The target is a protein from Puia with an N-acetyltransferase domain. Its binding site spans helices, strands and loops, and mixes aromatic and aliphatic side chains with charged ones.

Target sequence: MKGPFSVRPICKETDRTIVRELFRQEFYGPLQLLYPDEGLWEIYDSMETDDAYGAYLVFYNDRLLLLLEVHPPVQMDLAADYMSKPGTIGIYCFYANRQDPMNLPAIRTCIDALLGYRSIKRIVTRVNFVGPQDPRVALLEQAGFRRLAKSPDKSAIYYCTQDTFSLLGKNQNKHLLQNTF

The starting design is a three-helix minibinder of 73 residues: MKELEKELDEYMEKSEERLRSSFLSIPHIRRVSKISMEKIKERMPPEYNKDIDKLIEKLDRFFDRLEKENKKN

All structures and outcomes here are a model's predictions, unverified by experiment. Each variant is built on the best design so far, the incumbent, and compared with it.

F23Q/V32T changes binder loop residue Phe23, nestled among the target's Tyr95, Val127, Arg136, Leu139 and Leu140, and second-helix Val32, which touches target Tyr28 and Ile43. This variant is expected to bind more weakly than the starting design. The model cannot place it reliably, perhaps because both substitutions bring polar groups into greasy surroundings.

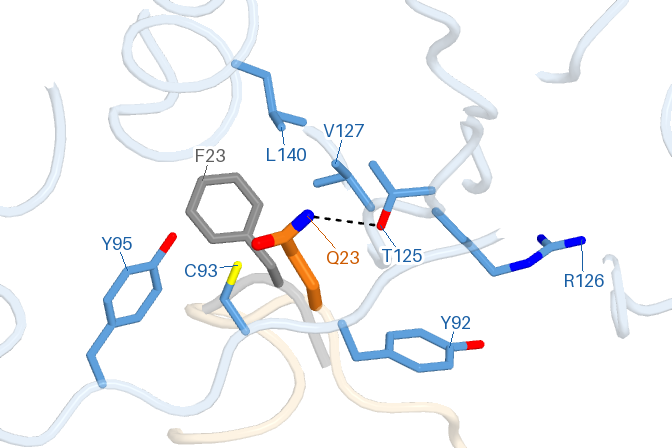
F23Q, with the old side chain gray, the new one orange and target residues, including Tyr95, Val127 and Leu140, blue. Dashes in these pictures mark polar contacts in a single prediction; the text counts only contacts that most of the models share.

F23Q/I29Y pairs the same glutamine with a change at binder Ile29, which has no steady target partner. Predicted affinity decreases. Again no dependable pose emerges. Losing the phenylalanine is the common suspect, though it is not tested alone.

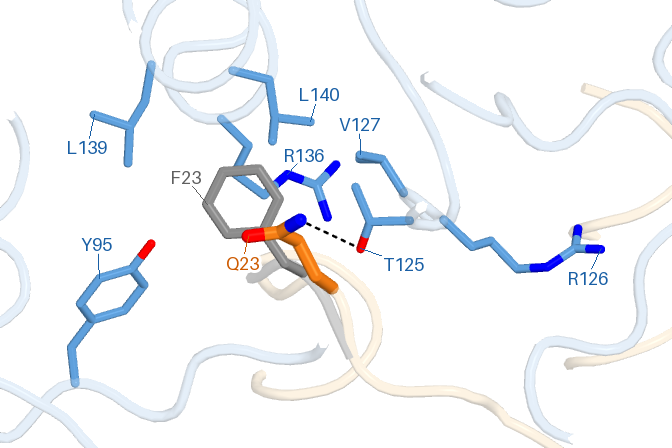
F23Q among target Tyr95, Arg136, Leu139 and Leu140.

F23Y/K39Y adds a hydroxyl to that phenylalanine and replaces binder Lys39, which lies against target Leu31. On modelled binding, the advantage goes to the incumbent. The pose is too uncertain to interpret, but the hydrophobic pocket may dislike even one extra polar group.

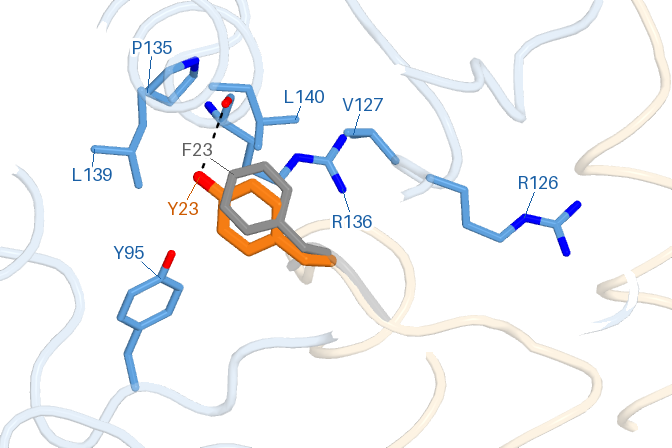
F23Y among target Tyr95, Val127, Arg136 and Leu139.

S15V replaces a serine in the binder's first helix that makes no lasting target contact. Per the model, it probably enhances recognition greatly, and it becomes the incumbent. Val15 meets target Phe27, and the binder shifts, moving its Glu7 from target Leu34 to Leu31 and the backbone of Gln32. A small hydrophobic group against the aromatic ring plausibly favors this new seating.

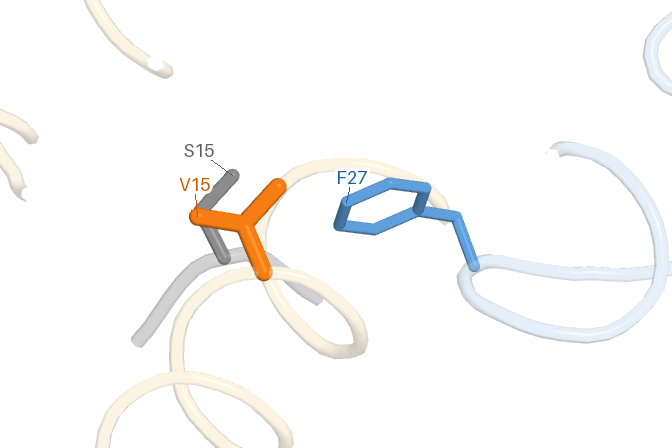
S15V beside target Phe27.

R18E/I35V alters binder Arg18, which forms a salt bridge with target Glu26 and touches Phe27 and Arg98, and binder Ile35, which rests on target Gly39, Glu42 and Ile43. The variant is predicted to bind far more weakly. Glu18 pairs with target Arg98 but faces the like charge of Glu26, while Val35 no longer reaches target Ile43. Either repulsion or lost packing could be responsible.

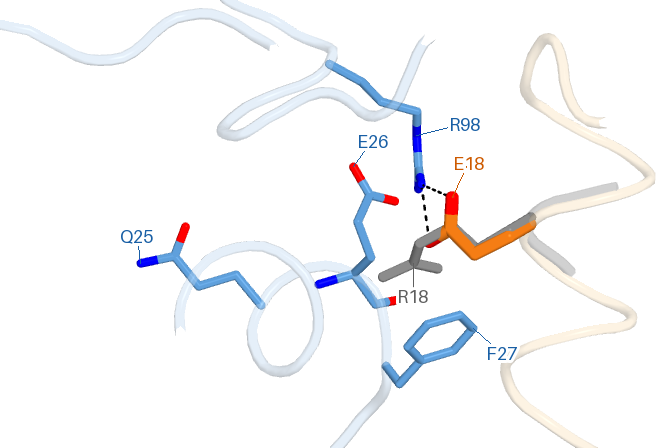
R18E near target Glu26, Phe27 and Arg98.

N70D changes a third-helix asparagine that hydrogen-bonds to the target's Asn128, Ser155 and Phe129 backbone. Computed affinity drops. Aspartate gains a salt bridge to target Arg126 but loses the bonds to Asn128 and Ser155, suggesting that the amide, which can both donate and accept hydrogen bonds, fits better.

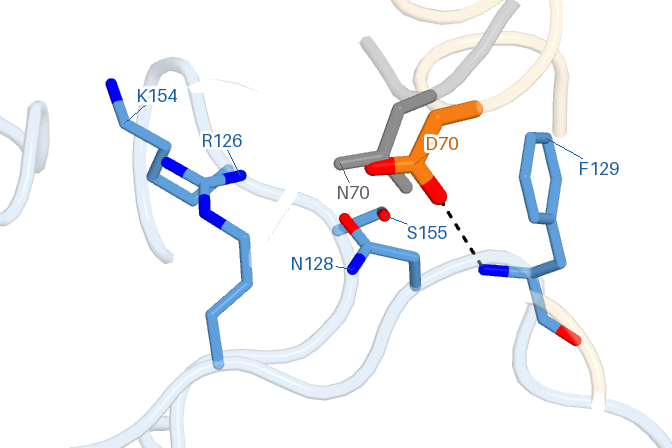
N70D with target Arg126, Asn128, Phe129 and Ser155.

V15F enlarges the binder valine touching target Phe27. In predicted binding, the incumbent wins by a wide margin. The ring reaches target Phe27 and Leu31, but binder Glu7 loses its hold on target Leu31 and Gln32. The bulk probably unseats the first helix.

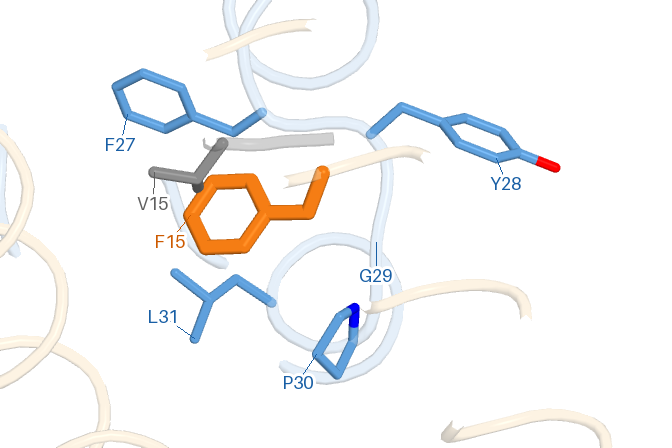
V15F beside target Phe27 and Leu31.

I35R puts a charge where the binder's isoleucine covers target Gly39, Glu42 and Ile43. The model suggests severely impaired recognition. Arginine forms a salt bridge with target Glu42 but gives up the snug packing, apparently a poor trade.

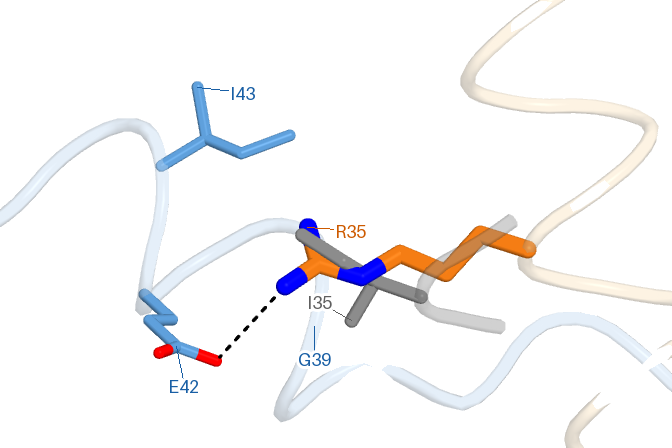
I35R facing target Gly39, Glu42 and Ile43.

S36D/K39R changes binder Ser36, hydrogen-bonded to the target backbone at Tyr35, Pro36 and Gly39, and binder Lys39, which touches target Glu38 and pairs with Glu42. Much weaker binding is expected. Arg39 keeps the salt bridge, while Asp36 drops the backbone bonds and touches target Leu31. Losing the serine's hydroxyl donor is a plausible cause.

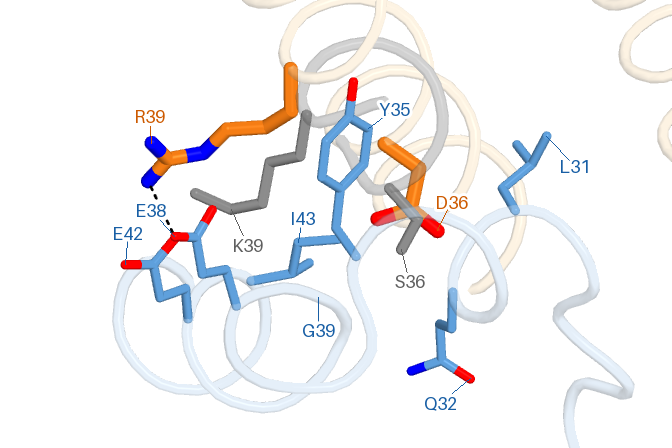
S36D/K39R with target Leu31, Tyr35, Gly39 and Glu42.

S22G/I29W trims binder Ser22, which touches target Tyr95, and enlarges binder Ile29, now against target Phe94. Predicted affinity increases, and both substitutions carry forward. Trp29 meets the target's Phe23 and Phe27, while Gly22 retains a backbone hydrogen bond to target Arg136. The indole may fill an aromatic hollow, though glycine's flexibility could also help.

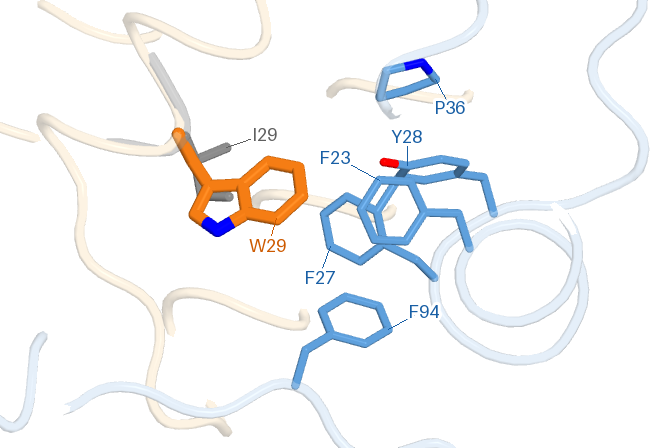
I29W among target Phe23, Phe27 and Phe94.

E7V/L8W replaces binder Glu7, hydrogen-bonded to the target backbone from Gln32 to Leu34, and binder Leu8, which only grazes target Leu34. Modelled binding strongly favors the incumbent. The binder repositions, with its Val7 on target Leu33 and Leu34 and its Trp8 on target Pro30. These greasy contacts seem unable to replace the glutamate's hydrogen bonds.

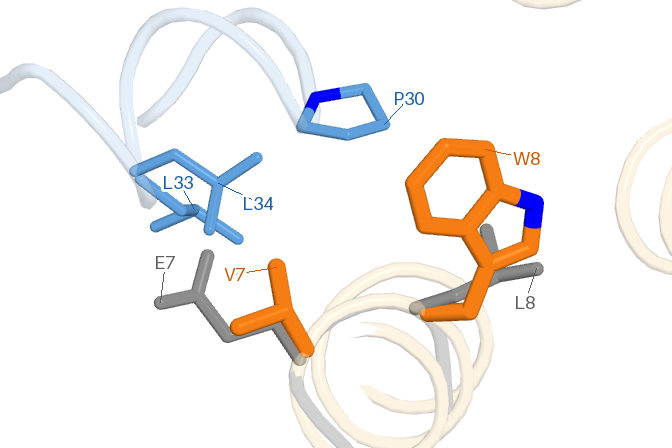
E7V/L8W near target Pro30, Leu33 and Leu34, with the old binder overlaid on the new pose.

Y11M removes a binder ring lying against target Phe27, Leu34 and Pro36. According to the model, recognition probably suffers. Methionine keeps the latter two partners but misses Phe27, so the aromatic contact likely matters.

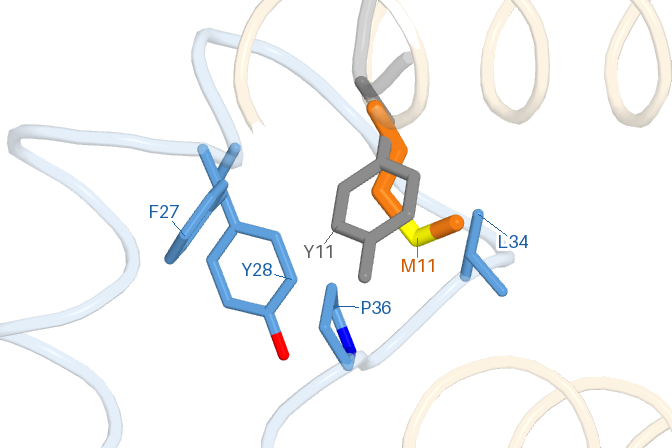
Y11M with target Phe27, Leu34 and Pro36.

R20K/S36N alters binder Arg20, which touches target Phe129 and bonds through its backbone to Arg136, along with the binder's backbone-gripping Ser36. The prediction is weaker binding. Lys20 preserves the arginine's contacts, while Asn36 leans on target Leu34 and Pro36 but loses the bond to Tyr35. Serine may simply fit this spot more neatly.

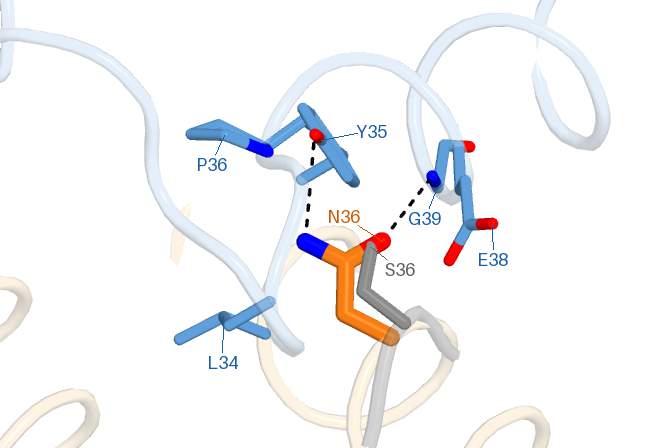
S36N near target Leu34, Tyr35, Pro36 and Gly39.

S21T adds a methyl to a binder serine that hydrogen-bonds to target Arg98. Computed affinity is roughly maintained. Threonine makes the same bond, and there appears to be room for its methyl.

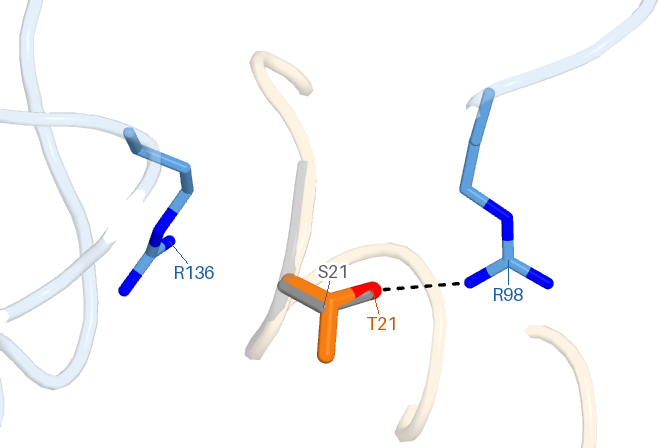
S21T near target Arg98 and Arg136.

E38K/I40M reverses the charge of binder Glu38, which has no regular target partner, and replaces binder Ile40, which touches target Leu34. On predicted binding, the advantage goes to the variant, making it the incumbent. Met40 spans target Leu33 and Leu34, and new contacts form between binder Arg43 and target Tyr35, and between binder Met44 and target Leu33. Flexible methionine may suit this loop. Lys38 stays unengaged, so contacts cannot explain any contribution it makes.

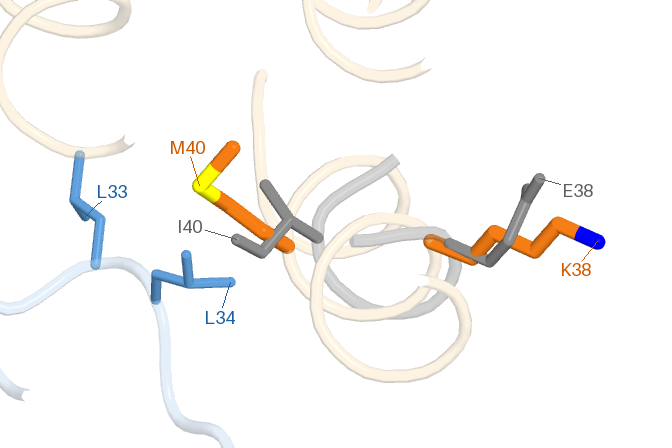
E38K/I40M with target Leu33 and Leu34.

E10D/M44H shortens binder Glu10, which now touches target Pro30, and replaces binder Met44, beside target Leu33. The model points to sharply poorer recognition. Neither new residue holds a target contact, and binder Met40 loses target Leu34. Shorter reach and reduced hydrophobic cover may both contribute.

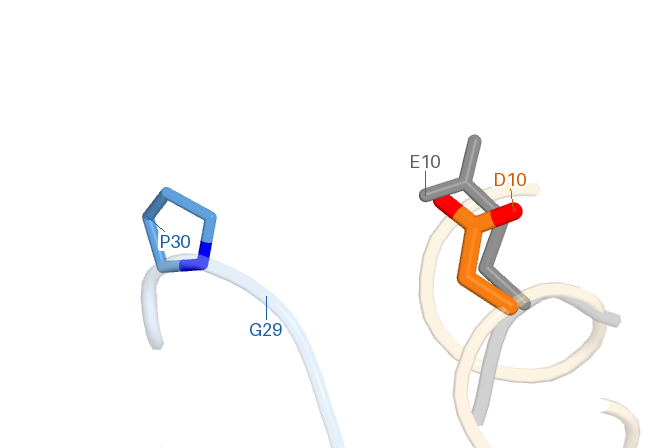
E10D near target Gly29 and Pro30.

The best design overall is S15V/S22G/I29W/E38K/I40M, predicted to bind far better than the start, with a confidently modelled interface: MKELEKELDEYMEKVEERLRSGFLSIPHWRRVSKISMKKMKERMPPEYNKDIDKLIEKLDRFFDRLEKENKKN

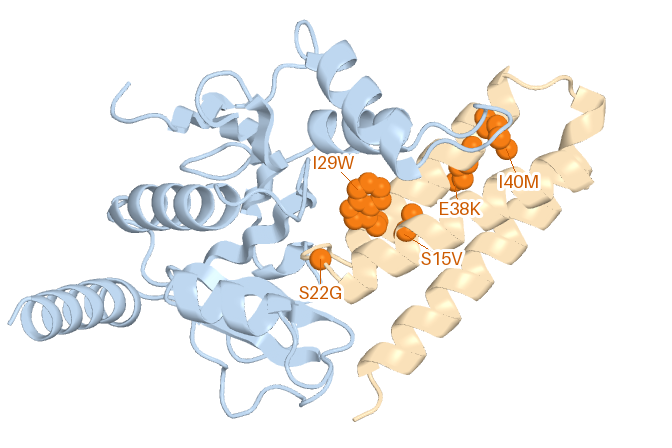
The final complex, with the target pale blue, the binder pale orange and the substituted side chains as orange spheres.

The predictions favor a binder that surrounds target Phe27 with well-sized hydrophobic groups: tyrosine at binder position 11, compact valine at 15 and tryptophan at 29, the last tested only alongside glycine at 22. They also favor the binder's Phe23 in the pocket by target Tyr95 and Leu140, its Ile35 against target Ile43, and its Met40 and Met44 over target Leu33. The evidence for that phenylalanine and both methionines comes from paired substitutions.

Among polar binder residues, the model prefers Glu7 and a small Ser36 for gripping target backbone, Arg18 opposite target Glu26, and neutral Asn70 beside target Asn128. Either serine or threonine serves at binder position 21. The changes to avoid on the binder appear to be added polarity at 23, a bulky ring at 15, and new salt bridges bought at the cost of existing packing or hydrogen bonds.